# Mutating a minibinder against a Bacteroidota thioredoxin domain-containing protein

The target is a thioredoxin domain-containing protein from Bacteroidota.

Target sequence: MKKFSLFALIYLVVVTSSAQTQLPSVQLSTLKGETISSTALLNDKVPVVISFWSTICKPCIEELNAFKDQWAKWQKEVNFQLVAVSTDDARSVARVRGFAASREWPFTILLDKNQDFKRALNVNSIPQLYIIGTDGKIVYSHIGYTPGSETKVLEVLKGL

Starting binder sequence: QDYSSADRFYNAALRFLREQNADDETLDALYYAYRDYAGGMDEEDFFEFAGAVIYDFLERKRQQ

Predicted structure:
Amino acid sequence: MKKFSLFALIYLVVVTSSAQTQLPSVQLSTLKGETISSTALLNDKVPVVISFWSTICKPCIEELNAFKDQWAKWQKEVNFQLVAVSTDDARSVARVRGFAASREWPFTILLDKNQDFKRALNVNSIPQLYIIGTDGKIVYSHIGYTPGSETKVLEVLKGL
Amino acid sequence: QDYSSADRFYNAALRFLREQNADDETLDALYYAYRDYAGGMDEEDFFEFAGAVIYDFLERKRQQ
Repeated sequence: MKKFSLFALIYLVVVTSSAQTQLPSVQLSTLKGETISSTALLNDKVPVVISFWSTICKPCIEELNAFKDQWAKWQKEVNFQLVAVSTDDARSVARVRGFAASREWPFTILLDKNQDFKRALNVNSIPQLYIIGTDGKIVYSHIGYTPGSETKVLEVLKGL
Repeated sequence: QDYSSADRFYNAALRFLREQNADDETLDALYYAYRDYAGGMDEEDFFEFAGAVIYDFLERKRQQ
């Protein structure tokens, strides 16, 4: 009895510990140079789509342009935020700002200047996308982009 | 010795931005775009990135 209960308790602790998938807390930069915490993205209490990109990543740009093209429609269908997190070097902030503005991207752009967010989320290739629930849990992710695959993001958001 | 279109554009853009008293952030971003070109980035991408840097500077200046 005592031996069996201890094993079950150890098993339960190990299982619960290994299943935690929360949004990590790191410092990010706005395009104006302000520092914000990644946890501040949860303040509006809507799901957050996080898309890792860079100015040199053509499939990243294709995915973000697909989001832009669907933006007005999707905003009417589901309440969510999109945050495009640039992995570009901190010396390229002017390029990132001008690049996004010239494309008229309607979503939030943040900079991961020290690579802390990329590292905390184990982003080893881009594009890489996450959906964060209102409770801060990661509920969906994908790596890469093919035309049309953005519709899966809407399907997930609708099921939240 | 012949300069590429990208070399000529970089030199002209640098001269323009210096004449406009562009900040170090702008000048550094232009330089790194050009360095990426010298390291093998294609010329069309360089023109786009340099254009983005210049666009950003002009927009910030207009909003002062």

Every structure and change in binding below is computed by a structure prediction model, so each is a plausible estimate rather than a measurement.

## Design 1: E25R+A33G

In the binder's second helix, Glu25 rests against target Val93 and Ala94, hydrogen bonds to the Ala94 backbone and forms a salt bridge with Arg97. Binder Ala33 grazes target Arg95. What happens when they become arginine and glycine?

Prediction: Computed binding goes down, and the starting design remains the incumbent, the best so far. The binder sits differently, and neither new residue keeps a steady contact. Arginine probably repels target Arg97, while glycine may loosen the helix.

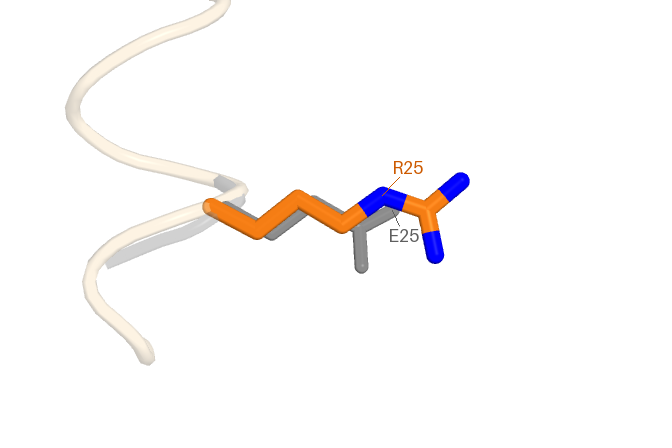
Close-up of E25R, with no target residue near enough to draw; close-ups show the old side chain in gray, the new in orange and target residues in blue. Each close-up shows one of several predicted models, with close polar atoms joined by dashes; the text follows the consensus of the predictions, so the two can differ.

## Design 2: Q1N

Binder Gln1 lies in a loop at the start of the chain, with no lasting target contact. Does shortening it to asparagine matter?

Prediction: Computed binding holds about level, and the incumbent stays. Asn1 also stays clear of the target, which likely explains the indifference.

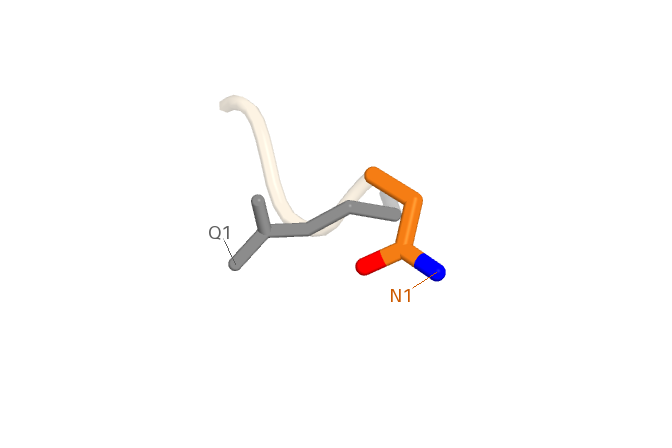
Close-up of Q1N, with no target residue in drawing range.

## Design 3: D36W

Asp36, in the binder's second helix, forms a salt bridge with target Arg95. How does tryptophan fare in its place?

Prediction: Computed binding goes down sharply, and the mutation is dropped. The model cannot place the binder confidently. A bulky, largely nonpolar ring probably suits this spot poorly, since it removes a polar partner for Arg95 and may crowd it.

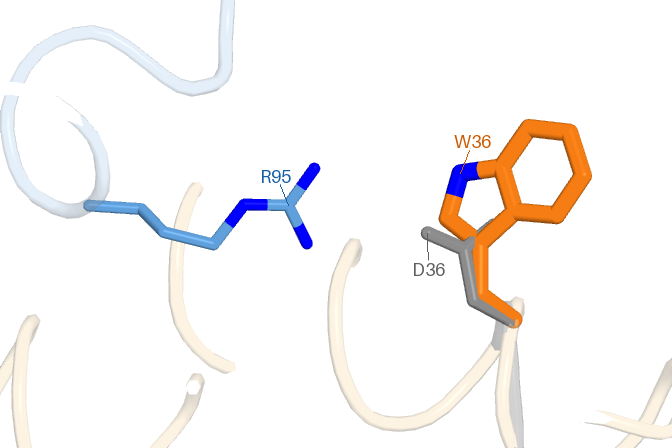
Close-up of D36W with target Arg95.

## Design 4: E48Q+A52L

On the binder's third helix, Glu48 lies against target Phe99 and pairs with Arg103, while Ala52 fits against Gly98 and Phe99. What follows from a neutral glutamine and a larger leucine?

Prediction: The pair sends computed binding far down and is discarded. No reliable pose emerges. Glutamine cannot form the salt bridge, and leucine may be too big for the space over target Gly98, but either could be responsible.

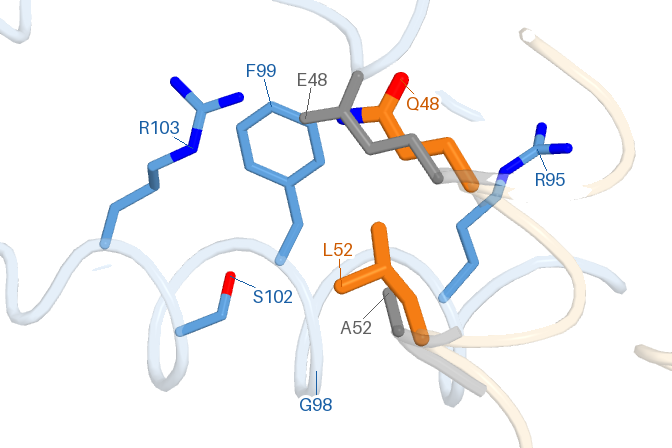
Close-up of E48Q+A52L with target Arg95, Gly98, Phe99, Ser102 and Arg103.

## Design 5: Y32R

Tyr32, in the binder's second helix, both packs against and hydrogen bonds to Arg91 in a target loop. Can arginine take over the position?

Prediction: Computed binding goes down steeply, so Tyr32 stays. The binder's placement becomes uncertain. An aromatic ring offers an arginine a good surface to lie on, whereas a second arginine brings a like charge, which is probably unwelcome here.

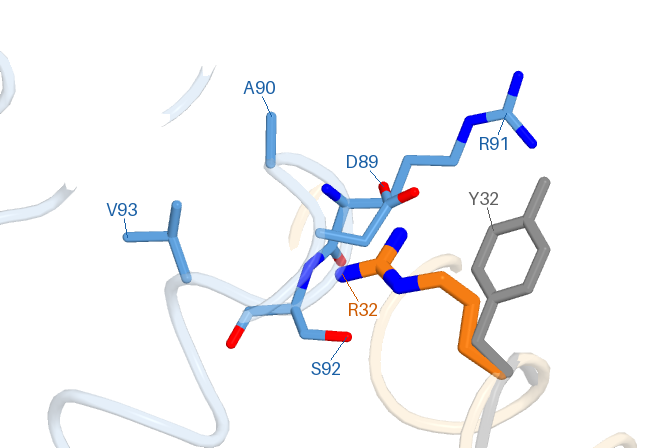
Close-up of Y32R with target Asp89, Ala90, Arg91, Ser92 and Val93.

## Design 6: D56E

Asp56, on the binder's third helix, nestles against target Ala94 and Arg97 and forms a salt bridge with the latter. What does the same charge on a longer side chain do?

Prediction: Down goes computed binding, and the incumbent is kept. The binder adopts another pose, in which Glu56 has no steady partner. Charge alone seems insufficient: aspartate's shorter reach may be what fits beside target Arg97.

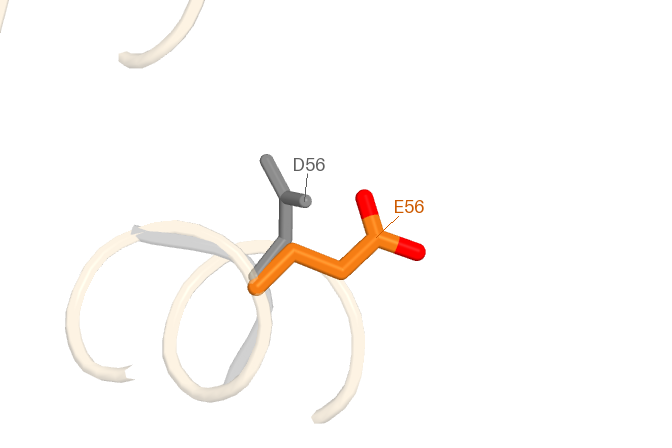
Close-up of D56E, with no target residue close enough to show.

## Design 7: Y32R+D45Y

Binder Tyr32 contacts target Arg91, and Asp45, on the binder's third helix, forms a salt bridge with target Lys58. What if they become arginine and tyrosine?

Prediction: Computed binding goes down heavily, and neither mutation is kept. There is no dependable pose. Y32R alone already causes a large drop, so this design says little about position 45, even though tyrosine lacks the charge that pairs with Lys58.

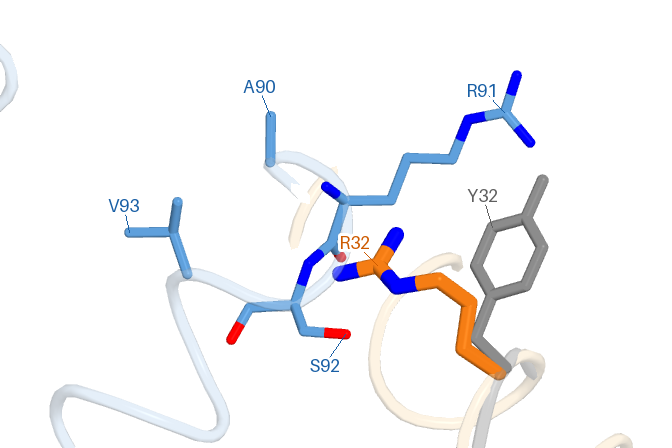
Close-up of Y32R with target Ala90, Arg91, Ser92 and Val93.

## Design 8: E48D

Binder Glu48 touches target Phe99 and pairs with Arg103. How does the shorter acid, aspartate, compare?

Prediction: Computed binding hardly moves, leaving the incumbent in place. Asp48 keeps the salt bridge but no longer packs against Phe99, and binder Glu25 loses its contact with target Val93. Those packing contacts appear dispensable, and either acid can reach Arg103.

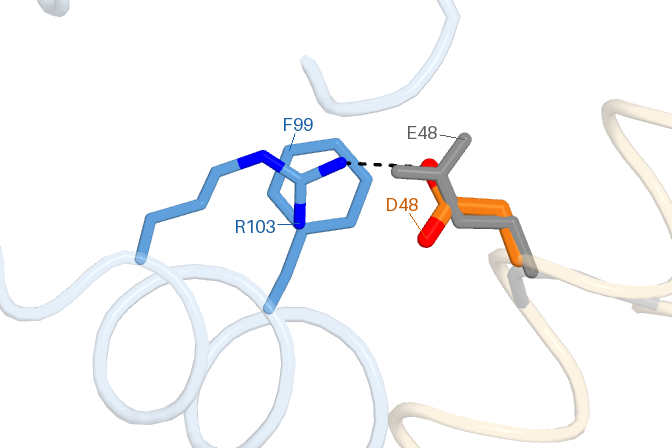
Close-up of E48D with target Phe99 and Arg103.

## Design 9: F49N

Phe49, on the binder's third helix, packs among target Thr55, Ile56, Arg95 and Phe99. What is the effect of asparagine here?

Prediction: Computed binding goes a long way down, and Phe49 is retained. The model settles on no trustworthy arrangement. A small polar amide probably cannot fill the largely hydrophobic patch that the phenyl ring covers.

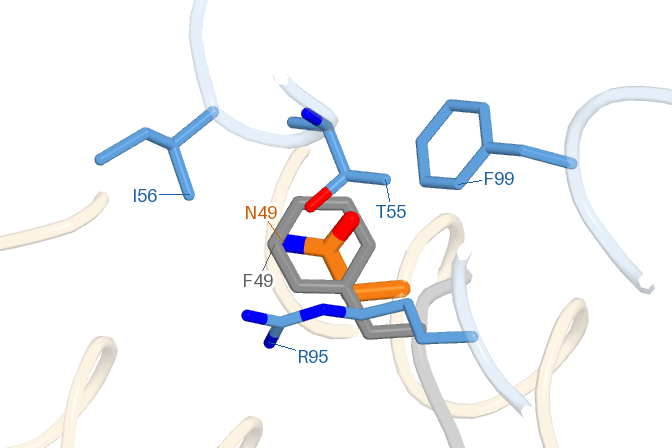
Close-up of F49N with target Thr55, Ile56, Arg95 and Phe99.

## Design 10: E25N+D56K

Binder Glu25 and Asp56 both touch target Ala94 and both form salt bridges with Arg97. What happens with asparagine at 25 and lysine at 56?

Prediction: The result is a large step down in computed binding, and the pair is set aside. The pose is uncertain. Target Arg97 loses both acidic partners and would face a positive lysine, a plausible cause, though each mutation's share is unknown.

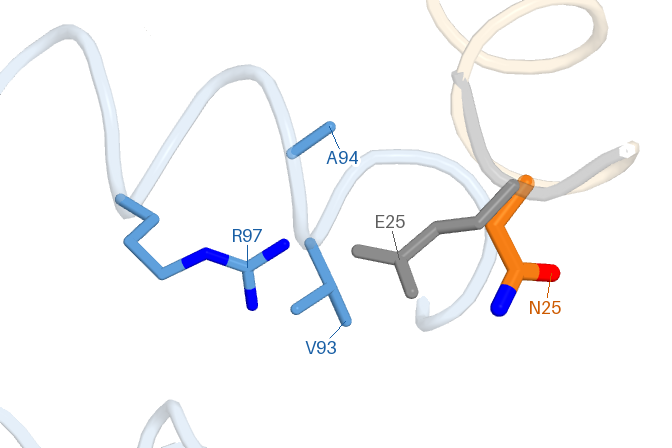
Close-up of E25N with target Val93, Ala94 and Arg97.

## Design 11: Y55H+R60W

On the binder's third helix, Tyr55 leans on target Ala101, and Arg60 sits near the like charge of target Arg97. How do histidine and tryptophan fare there?

Prediction: Computed binding goes down greatly, so the incumbent stands. No convincing pose is found. Any relief from removing the like charge is apparently outweighed, perhaps by histidine's smaller packing surface or by tryptophan's bulk.

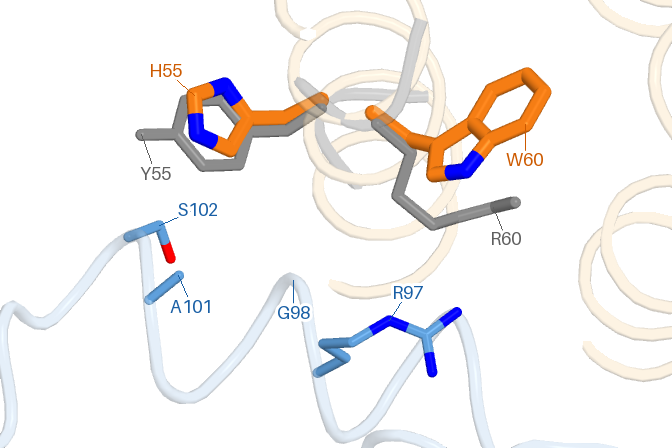
Close-up of Y55H+R60W with target Arg97, Gly98, Ala101 and Ser102.

## Design 12: E25D+A29L

Binder Glu25 contacts target Val93, Ala94 and Arg97. A helical turn away, binder Ala29 brushes target Arg91, Ser92, Ala94 and Arg95. What comes of shortening the first to aspartate and enlarging the second to leucine?

Prediction: Computed binding goes down, and both mutations are left behind. The binder cannot be placed with confidence. Aspartate may fall short of glutamate's partners, or leucine may push the helix away from the target.

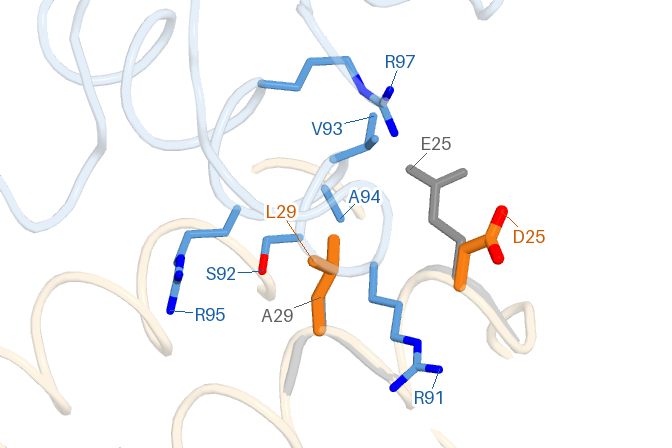
Close-up of E25D+A29L with target Arg91, Ser92, Val93, Ala94, Arg95 and Arg97.

## Design 13: E25Q

Binder Glu25 hydrogen bonds to the backbone of target Ala94 and pairs with Arg97. What does glutamine, similar in shape but uncharged, do?

Prediction: With glutamine, computed binding goes down and the pose becomes doubtful, so Glu25 stays. This single mutation suggests that the negative charge matters. Together with the other designs mutated at 25, it points to a preference for an acid with glutamate's reach.

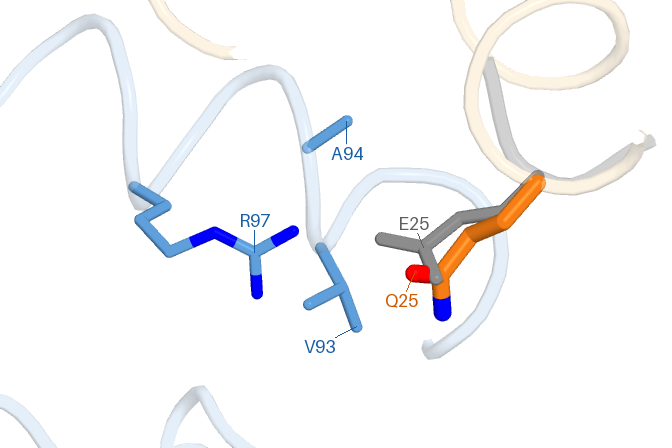
Close-up of E25Q with target Val93, Ala94 and Arg97.

## Design 14: Y32K+F49L

Binder Tyr32 lies against target Arg91, and binder Phe49 against target Thr55, Ile56, Arg95 and Phe99. Can lysine and leucine stand in for these rings?

Prediction: Computed binding goes down sharply, and the incumbent carries on. No reliable pose results. Lysine, like arginine before it, would put a positive charge beside Arg91, and leucine may underfill the hydrophobic patch. The pair cannot show whether leucine alone is tolerated.

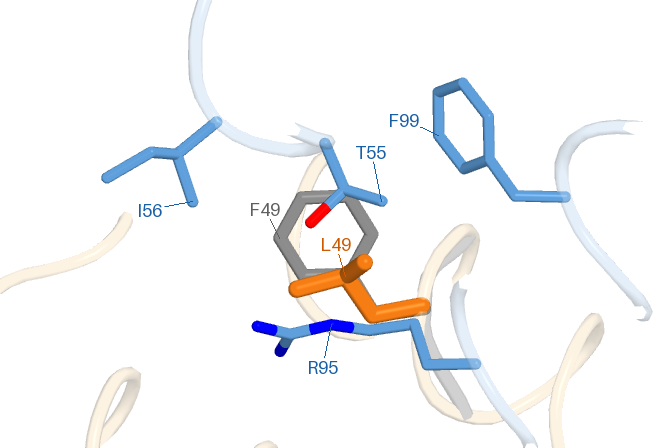
Close-up of F49L with target Thr55, Ile56, Arg95 and Phe99.

## Design 15: A33T

Ala33, in the binder's second helix, makes only glancing contact with target Arg95. What changes with threonine?

Prediction: Computed binding goes up by a large margin, and A33T becomes the incumbent. Thr33 hydrogen bonds to Arg95. Nearby, binder Ala29 gains a backbone-to-backbone hydrogen bond with target Arg91 and packs against Ser92 and Ala94. Binder Glu25 stops packing against target Ala94, as does binder Tyr55 against target Ala101. A compact side chain with a hydroxyl probably gives Arg95 a partner while letting the helix settle closely on the target.

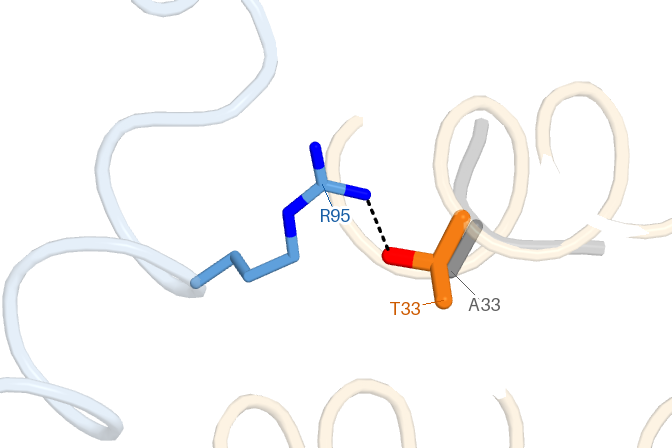
Close-up of A33T with target Arg95.

## Design 16: R35E+D36E

In the incumbent's second helix, Arg35 has no steady contact, although in the starting design it lies near target Arg91. Binder Asp36 pairs with target Arg95. What if both become glutamate?

Prediction: Computed binding goes up, and this design, which retains A33T, takes over as the incumbent. Glu35 forms a salt bridge with Arg91, and Glu36 keeps the one with Arg95. Binder Tyr55 now packs against target Gly98, Ala101 and Ser102, while binder Ala29 no longer packs against target Ser92. Offering Arg91 an opposite charge is a plausible reason for the gain, but neither mutation is tested alone.

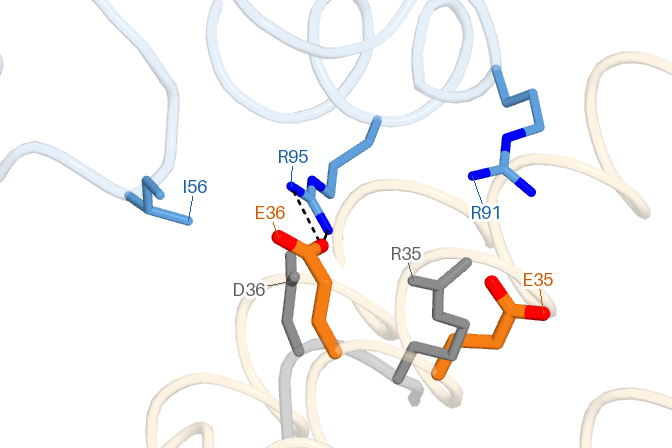
Close-up of R35E+D36E with target Ile56, Arg91 and Arg95.

## Design 17: L58I

Leu58, on the binder's third helix, has no lasting contact with the target. Does its isomer isoleucine make a difference?

Prediction: Computed binding is essentially unchanged, and the mutation is not adopted. Ile58 makes no steady target contact either, so the interface probably feels little of this conservative swap.

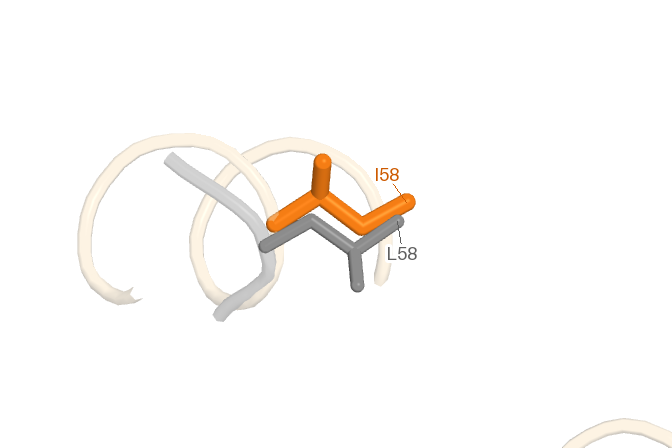
Close-up of L58I, with no target residue near enough to appear.

## Design 18: E36Q

The incumbent's Glu36 forms a salt bridge with target Arg95. What happens when glutamine removes the charge?

Prediction: Computed binding stays about the same, and Glu36 is kept. Gln36 hydrogen bonds to Arg95 in place of the salt bridge. With Thr33 and Glu35 present, a neutral polar partner seems sufficient here, which suggests that tryptophan's earlier cost may involve more than lost charge.

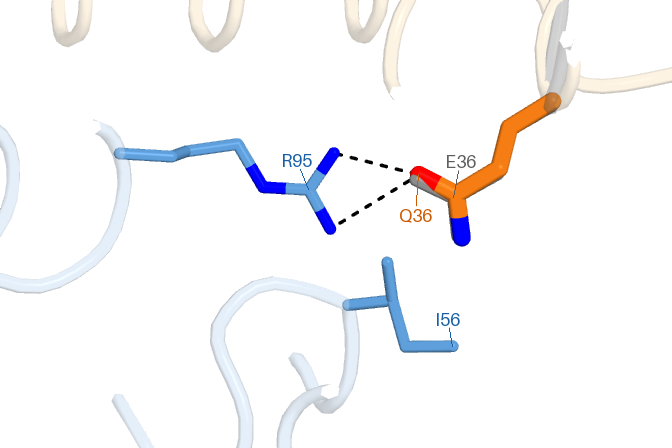
Close-up of E36Q with target Ile56 and Arg95.

## Design 19: T26S

Thr26, in the binder's second helix, just skims target Ala94. What does trimming it to serine do?

Prediction: There is no clear shift in computed binding, and the incumbent remains. Ser26 touches Ala94 just as lightly, so the missing methyl group probably contributes little. Binder Glu48 packs against target Phe99 in this design, without evident benefit.

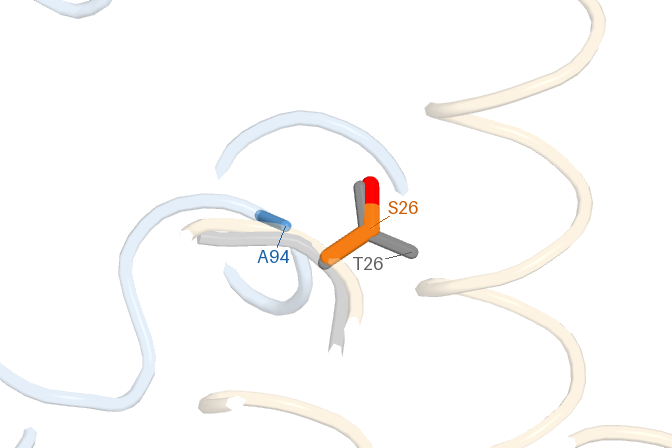
Close-up of T26S with target Ala94.

## The resulting binder

The best design overall is design 16, carrying A33T+R35E+D36E. Its computed binding is far above that of the starting design, and its interface is predicted with confidence.

Final binder sequence: QDYSSADRFYNAALRFLREQNADDETLDALYYTYEEYAGGMDEEDFFEFAGAVIYDFLERKRQQ

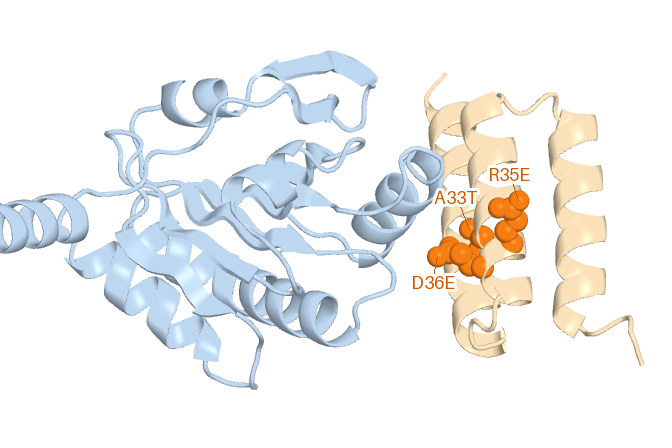
The whole final complex, with the target in pale blue, the binder in pale orange and the side chains that differ from the start as orange spheres.

## What this target wants from a binder

The predictions favor an acidic, polar face with well-placed aromatic rings, spread across the binder's second and third helices to meet an arginine-rich stretch of the target. Binder Phe49 covers target Thr55, Ile56, Arg95 and Phe99, and binder Tyr32 lies against target Asp89 and Arg91. Binder Ala29 and Ala52 fit close to the target and probably need to stay small, though each is enlarged only alongside another mutation. Binder Val53 packs against target Arg95, and binder Tyr55 against target Gly98, Ala101 and Ser102.

Each of the target's positive residues at the site has a favored partner. Arg97 prefers binder Glu25 and Asp56, with charge mattering at 25 and length at 56. Arg95 favors threonine at binder position 33, the clearest single gain, and an acid or glutamine at 36. Arg91 pairs with binder Glu35, Lys58 with binder Asp45, and Arg103 with either acid at binder position 48.

The predictions argue against a positive charge at binder position 32, and probably at 25 and 56, as well as a small polar residue at 49 or a bulky ring at 36. Conservative swaps at binder positions 1, 26 and 58, which touch the target lightly or not at all, are expected to change little.